The target is a DUF1659 domain-containing protein from Bacillaceae, with this sequence: MAQSLIQQSQLRLVFEVGTDEAGKPMYRRKSFNNMKVTATPEQLLAVSQALASLQTYPLAQIERSDMHFITN

The starting binder is an antibody Fv: VH: EVQLVQSGAEVKKPGESLKISCKGSGYNFAKSSIGWVRQMPGKGLEWMGIIFLGYSITRYSPSFQGQVTISADKSISTAYLQWSSLKASDTAMYYCARAKGLLLRYDFWGQGTLVTVSS VL: DIQMTQSPSSLSASVGDRVTITCRASQSVKLYLNWYQQKPGKAPKLLIYAASNLRSGVPSRFSGSGSGTDFTLTISSLQPEDFATYYCQQYYSFLSTFGQGTKVEVK

Predicted complex (target, then binder):
């Protein structure tokens, strides 16, 4: 029976940087590697706000990308 | 079509509990956010707090922290605002409003729930 | 907590007038600012988001400008349906505050 073990976490910040010709939002993503795999949503939100403070565009979303190691 | 339908008007006495609801439809409720806004009679809008459903995180205005509870049931696309012990000063119109992600941009609003608290 | 102060609290205007409403934040909110319109007995309606972006379906006579601490909502030529109360809203740091509102009344 296969098991999945979380190995790495990446934090991705999504900023709203404008609208396209059709009026749909345009986004810019910035990724930060080496997040603790045990980081909580509260901790990630706090870090994201601090990082967002270094630029002017609104923070639309944060995303967490986890890499899992598949084992038996 | 995006809709937010709130529970009906309430007439309560001080000290009673109350839970009002806001049901979302026409969009992915579980990936959105629901904010709550108070408007006392003849007064402006007051931000009470928000539940970020996609992150399972709740944030309260300092003025309302400890005064109300914001919660949700994703299985029925419903958010809640709850008091354990109402005060006469809680008499107001209460709106729920939808936002996308973290932007707190309220693009769709419920019709409001009038709460009247009097002896 | 970030305070939002709107100016003026109320104003009287005639159809066709240019109306300017300002909103000042107690500290920088960058572009994290929205404008809403509210008519009596109705829920608020989003007009402007991210300081200057017009929501789809909102007439082009509405515009927003500013960043940081000072923001302006402008109605270039007031129409009868524009008599209402207007609110700015900041949402920096995942907490939000509304301004106290600006009532636009018929002169």
């Amino acid at each position: 029976m296969a098991q999945s073990l979380i190995q790495q976490s990446q934090l991705r910040l999504v900023f709203e940087v404008g609208t396209d010709e059709a009026g749909k939002p345009m986004y810019r993503r910035k990724s930060f590697n080496n997040m603790k795999v045990t980081a909580t949503p509260e901790q990630l939100l706090a870090v994201s706000q601090a990082l967002a403070s270094l630029q002017t565009y609104p923070l639309a979303q944060i995303e967490r990308s986890d890499m899992h190691f598949i084992t038996n | 079509e995006v809709q937010l339908v709130q529970s009906g008007a309430e007439v309560k006495k001080p000290g009673e509990s109350l839970k009002i609801s806001c049901k979302g439809s026409g969009y992915n409720f579980a990936k959105s956010s629901i904010g709550w806004v108070r408007q006392m009679p003849g007064k402006g809008l007051e931000w009470m707090g928000i539940i970020f459903l996609g992150y399972s995180i709740t944030r309260y205005s300092p003025s309302f922290q400890g005064q109300v509870t914001i919660s949700a049931d994703k299985s029925i696309s419903t958010a809640y605002l709850q008091w354990s012990s109402l005060k006469a000063s809680d008499t107001a119109m209460y709106y729920c409003a939808r936002a996308k992600g973290l932007l707190l941009r309220y693009d769709f609003w419920g019709q409001g729930t009038l709460v009247t608290v009097s002896s | 907590d970030i305070q939002m102060t709107q100016s003026p609290s109320s104003l009287s205007a005639s159809v066709g007038d240019r109306v300017t409403i300002t909103c000042r934040a107690s500290q920088s909110v960058k572009l994290y600012l929205n404008w809403y319109q509210q008519k009596p007995g109705k829920a608020p309606k989003l007009l402007i988001y991210a300081a200057s972006n017009l929501r789809s379906g909102v007439p082009s006579r509405f515009s927003g400008s500013g960043s940081g601490t000072d923001f302006t909502l402008t109605i270039s030529s007031l129409q009868p349906e524009d008599f209402a109360t207007y609110y700015c809203q900041q949402y920096y740091s995942f907490l939000s505050t509304f301004g106290q509102g600006t009532k636009v009344e018929v002169k």

The site spans a helical stretch of the target from P41 to L54, a loop from Q55 to L59 and strand residues A60 to I62, with E16, T19, G23 and P25 alongside. Residues marked HC or LC belong to the antibody's heavy or light chain, each numbered sequentially, and unmarked residues belong to the target. Every structure and every change in binding here comes from computation, not experiment. Each candidate is compared with its parent, the best design so far.

What happens with HC I57K + HC L102F + LC F94T? The candidate scores far below the parent, with no reliable pose. In the parent, HC I57 in CDR-H2, HC L102 in CDR-H3 and LC F94 in CDR-L3 all pack against L45. Adding charge, adding bulk and removing a ring around one leucine may disrupt a shared hydrophobic patch, though no single mutation can be blamed.

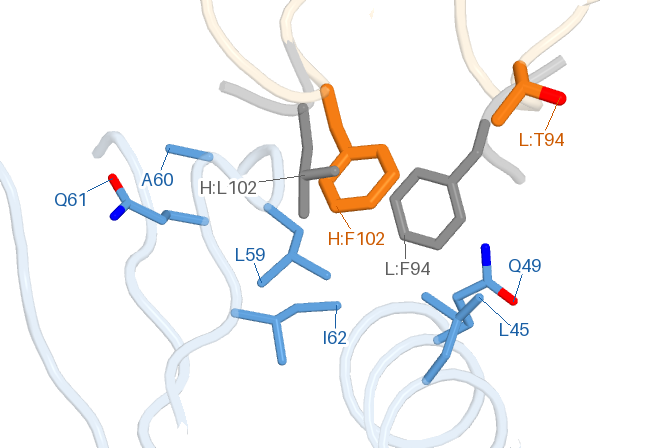
HC L102F and LC F94T near L45, Q49 and L59 to I62, with old side chains gray, new ones orange and target residues blue, as in all the close-ups. Dashes in these pictures mark polar contacts in a single prediction; some don't hold up in repeat predictions, and the text doesn't count them.

How does HC L102P + HC R105F + LC Y32R fare? It ranks far lower, and its placement is uncertain. The parent's HC L102 pairs its backbone with A60, HC R105 forms a salt bridge with E16, and LC Y32 in CDR-L1 rests on P58 while hydrogen bonding to the L59 backbone. Proline lacks a backbone NH and phenylalanine lacks charge, so several anchors may fail together.

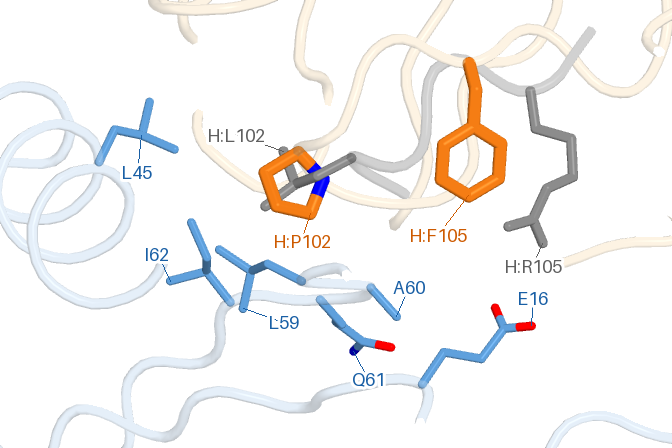
HC L102P and HC R105F with E16, L45 and L59 to I62.

What about LC Y92I alone? Predicted affinity is essentially unchanged, and the parent stays. This CDR-L3 tyrosine only grazes S53, and isoleucine makes no lasting contact. Backbone hydrogen bonds appear from LC K30 to A52 and from LC Y32 to Y57, without net benefit. The ring at this peripheral position seems dispensable.

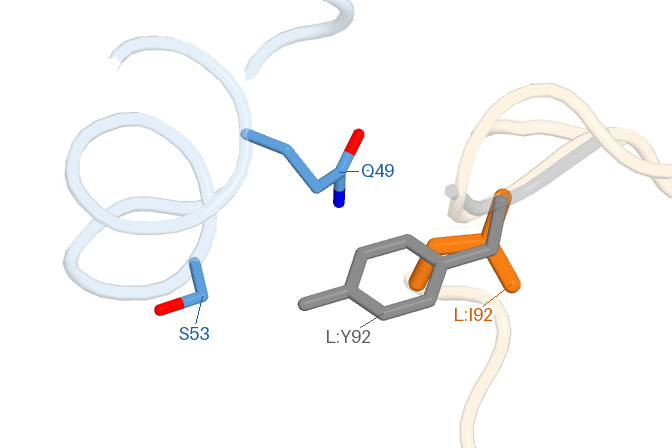
LC Y92I beside Q49 and S53.

And LC L95I, in the same loop? The modelled interface improves, making this the new parent. Neither side chain holds a contact with the target. Elsewhere, LC L31 gains packing on Y57 and LC F94 loses L59. Branching closer to the backbone might adjust CDR-L3, but the contacts do not clearly explain the gain.

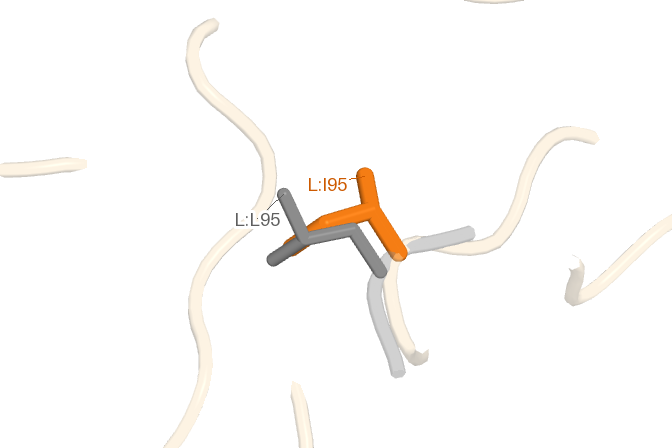
LC L95I, with no target residue close enough to be drawn.

Where does HC L103D + LC Y32I + LC Y49H land? Far below the parent, without a dependable pose. HC L103 in CDR-H3 and LC Y32 ordinarily pack on the P58 to A60 stretch, while framework residue LC Y49 lies against E16. Aspartate plausibly suits that nonpolar stretch poorly, and isoleucine cannot supply tyrosine's hydrogen bond, but the effects cannot be separated.

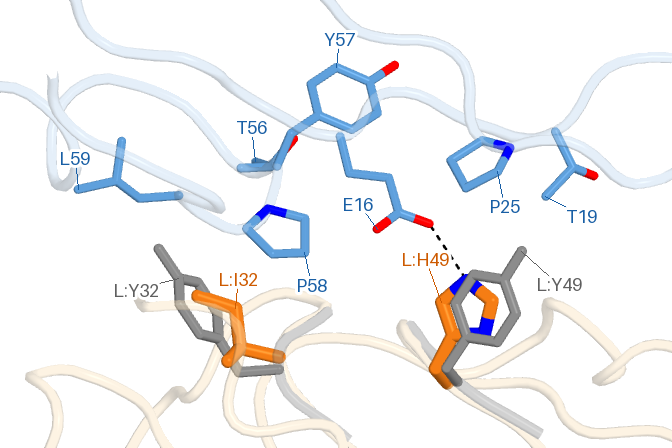
LC Y32I and LC Y49H with E16, T19, P25 and T56 to L59.

What comes of HC Y55F + LC L33F + LC S93A? This candidate is predicted to bind more tightly, and all three mutations are carried forward. HC F55 in CDR-H2 still packs on I62 but gives up the hydrogen bond to its backbone. LC A93 trades serine's hydrogen bond with Q49 for a light touch, LC 33 remains out of contact, and LC L31 loses Y57. Those hydrogen bonds may barely repay the cost of shedding water, though the source of the gain is unclear.

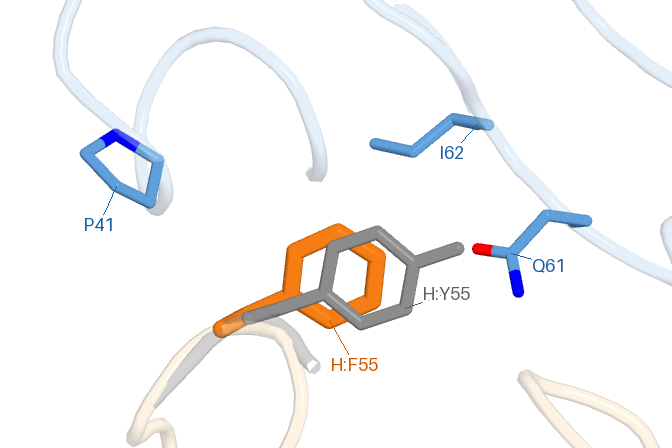
HC Y55F beside P41, Q61 and I62.

What does HC L102N do by itself? Predicted affinity decreases sharply. Leucine packs against L45 and L59 through I62, besides pairing with the A60 backbone. Asparagine retains only the packing on I62 and adds a hydrogen bond to that residue's backbone, while LC K30 loses its bond to Q55. A polar group of similar size appears to be a poor substitute for a hydrocarbon bridging helix and strand.

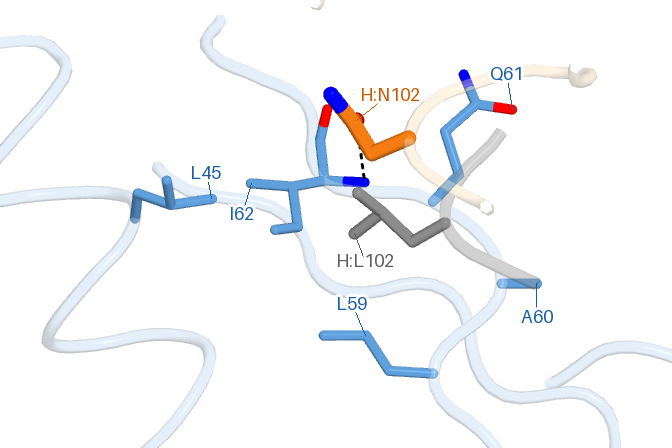
HC L102N with L45 and L59 to I62.

How does HC G54S + HC K100R + LC F94Y compare? It ranks lower than the parent. HC 54 in CDR-H2 stays off the target, HC 100 in CDR-H3 brushes A60 as either residue, and LC Y94 packs on L45 and Q49 as phenylalanine does. The contacts leave the decline unexplained, although replacing a glycine can strain a loop.

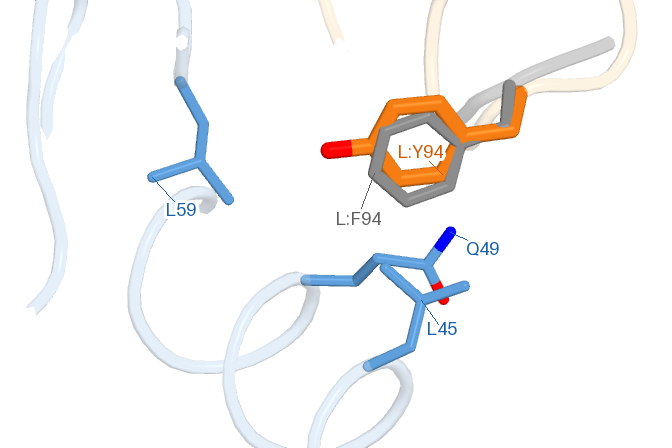
LC F94Y near L45, Q49 and L59.

What follows from LC Y32A + LC Y49R + LC F94Q? The modelled interface deteriorates. LC R49, where tyrosine only skims E16 and T19, gains a salt bridge with E16 and a hydrogen bond to the G23 backbone. However, LC A32 loses hold of P58 and L59, and LC Q94 exchanges packing on the helix for a hydrogen bond with Q49. The new polar contacts apparently cannot make up for the missing rings.

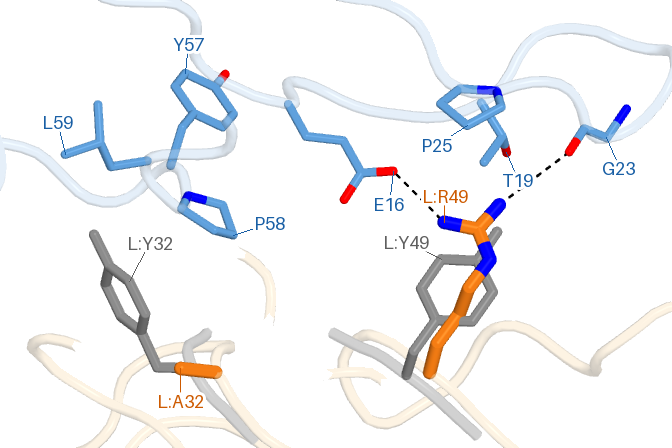
LC Y49R and LC Y32A with E16, T19, G23, P25 and Y57 to L59.

And if the mutations are HC G101N + HC R105K + LC F94P? The result scores below the parent. HC K105 preserves the E16 salt bridge, and HC 101 still just reaches A60 and Q61. LC P94 keeps Q49 but loses L45, and HC L102 loses I62. Thinner hydrophobic coverage there may outweigh the packing that HC L103 gains on E16 and P58, and LC Y49 on E16.

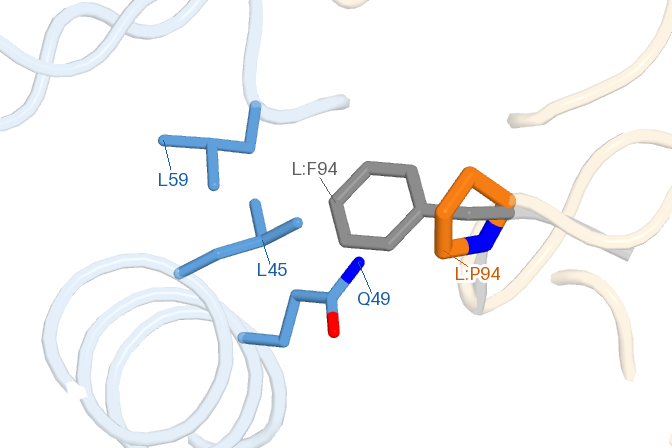
LC F94P beside L45, Q49 and L59.

What is the effect of HC L102M + LC Y32F + LC Y91F? Predicted binding is much weaker, and no convincing pose emerges. Methionine replaces the branched leucine between helix and strand with a flexible chain. LC F32 lacks the hydroxyl available to bond with L59, while the parent's LC Y91 in CDR-L3 hardly touches P58. Chemically conservative changes can add up badly, though their individual shares are unknown.

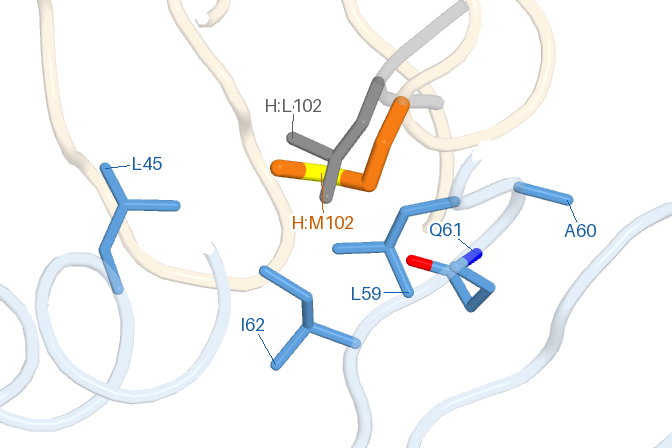
HC L102M with L45 and L59 to I62.

How about HC K100R + LC Y91D + LC F94Y? Predicted affinity increases, and this becomes the parent. LC Y94 keeps its packing on L45 and Q49 and now hydrogen bonds to their backbone. HC R100 and LC D91 make no persistent target contact, while HC L103 gains P58 and L59, and HC L102 loses its packing on A60.

Two of these mutations ranked lower alongside HC G54S, so context matters. LC Y91D may let the loops settle differently, or HC G54S may have masked a benefit.

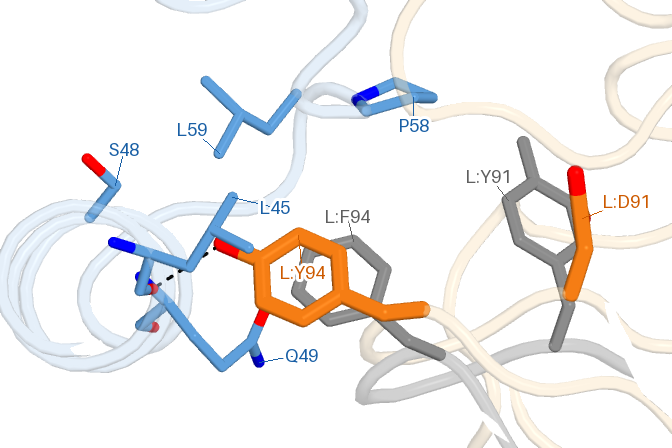
LC F94Y and LC Y91D with L45, S48, Q49, P58 and L59.

Where does HC G101R + HC L103V + LC Y94F rank? Far lower than its parent. HC R101 gains packing on Q61, but the shorter HC V103 reaches only A60, giving up P58 and L59. LC F94 loses the hydrogen bonds and the packing on Q49, and HC L102 loses L59. A looser grip on both loop and helix probably accounts for the drop.

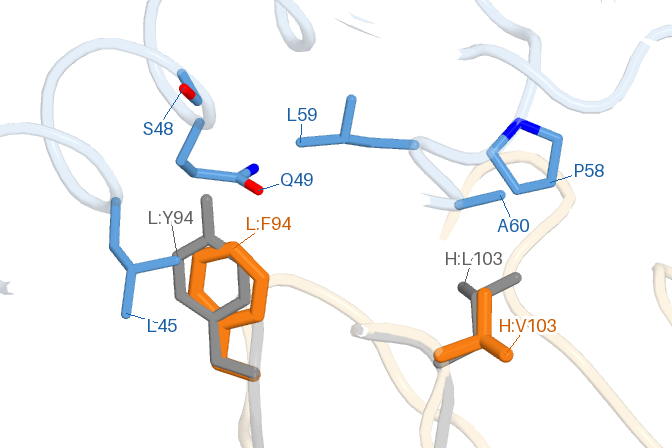
LC Y94F and HC L103V with L45, S48, Q49 and P58 to A60.

What do we get from HC R59P + HC R105G + LC Y49F? The candidate scores far below the parent and cannot be placed with confidence. It removes the arginines that form salt bridges with E42, from CDR-H2, and E16, from CDR-H3, whereas LC Y49 is only a marginal contact. Lost charge pairing is a likely cause, but proline and glycine could also disturb the backbone.

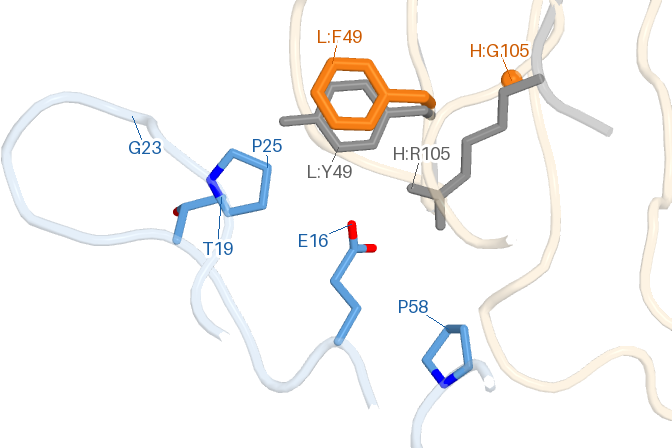
LC Y49F and HC R105G laid onto the parent's pose, with E16, T19, G23, P25 and P58.

What does the single mutation HC L102H bring? A large decrease in predicted affinity. Histidine keeps the backbone pairing with A60 and the packing on Q61 and I62, and adds a hydrogen bond to the I62 backbone. Yet it loses L45 and L59, just as asparagine does, and LC Y94 loses its bond to Q49. This points to nonpolar contact with those leucines as the feature that matters.

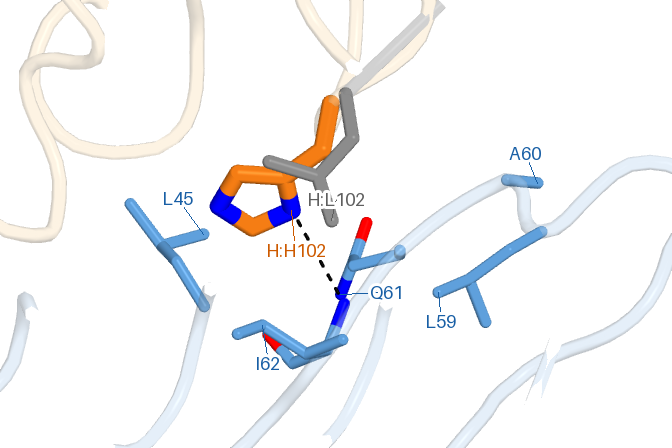
HC L102H with L45 and L59 to I62.

And LC Y94L on its own? It is predicted to bind more weakly, so the parent stays. Leucine still packs on L45 and Q49 but cannot hydrogen bond to their backbone. HC I57 also loses L45, and LC A93 loses Q49. Hydrophobicity alone seems insufficient here, with tyrosine offering both a broad ring and a hydroxyl.

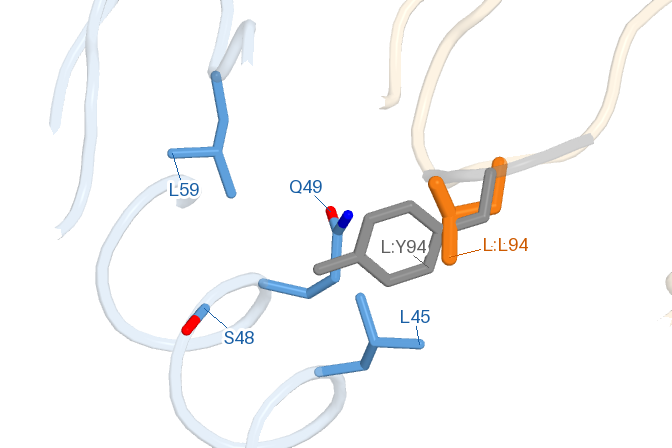
LC Y94L beside L45, S48, Q49 and L59.

The best design overall carries HC Y55F + HC K100R + LC L33F + LC Y91D + LC S93A + LC F94Y + LC L95I. It ranks far higher than the starting antibody, with moderate confidence in its predicted interface.

Its sequence is: VH: EVQLVQSGAEVKKPGESLKISCKGSGYNFAKSSIGWVRQMPGKGLEWMGIIFLGFSITRYSPSFQGQVTISADKSISTAYLQWSSLKASDTAMYYCARARGLLLRYDFWGQGTLVTVSS VL: DIQMTQSPSSLSASVGDRVTITCRASQSVKLYFNWYQQKPGKAPKLLIYAASNLRSGVPSRFSGSGSGTDFTLTISSLQPEDFATYYCQQDYAYISTFGQGTKVEVK

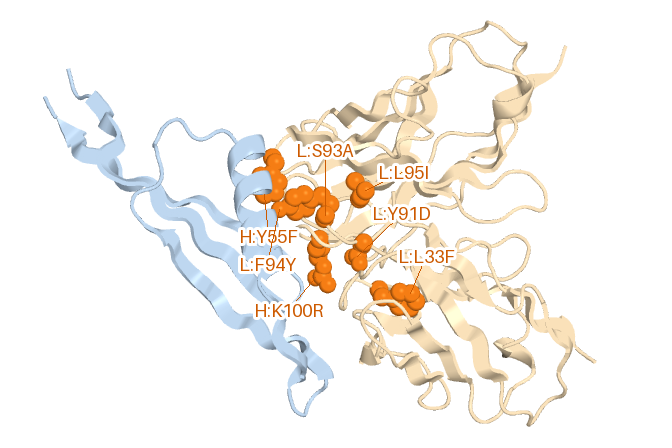
The whole final complex, with the target pale blue, the binder pale orange and side chains that differ from the start as orange spheres.

For this target, the predictions favor a hydrophobic center over L45 and P58 to I62. The clearest preference is leucine at HC 102, reaching L45 and L59 while its backbone pairs with A60. Tyrosine at LC 94 adds packing and hydrogen bonds along the helix. Around them, the best model uses nonpolar HC F55 and HC I57 near P41, HC L103 and LC Y32 over P58 and L59, and LC K30 against the backbone of S53 and Q55. HC R59 and HC R105 supply positive charge opposite E42 and E16. Support for these surrounding positions is less direct, coming from grouped mutations or contacts alone.

The predictions argue against polar replacements at HC 102, smaller side chains at LC 32, LC 94 or HC 103, and removing both salt bridges. Above all, they disfavor gaining a hydrogen bond at the expense of the central packing.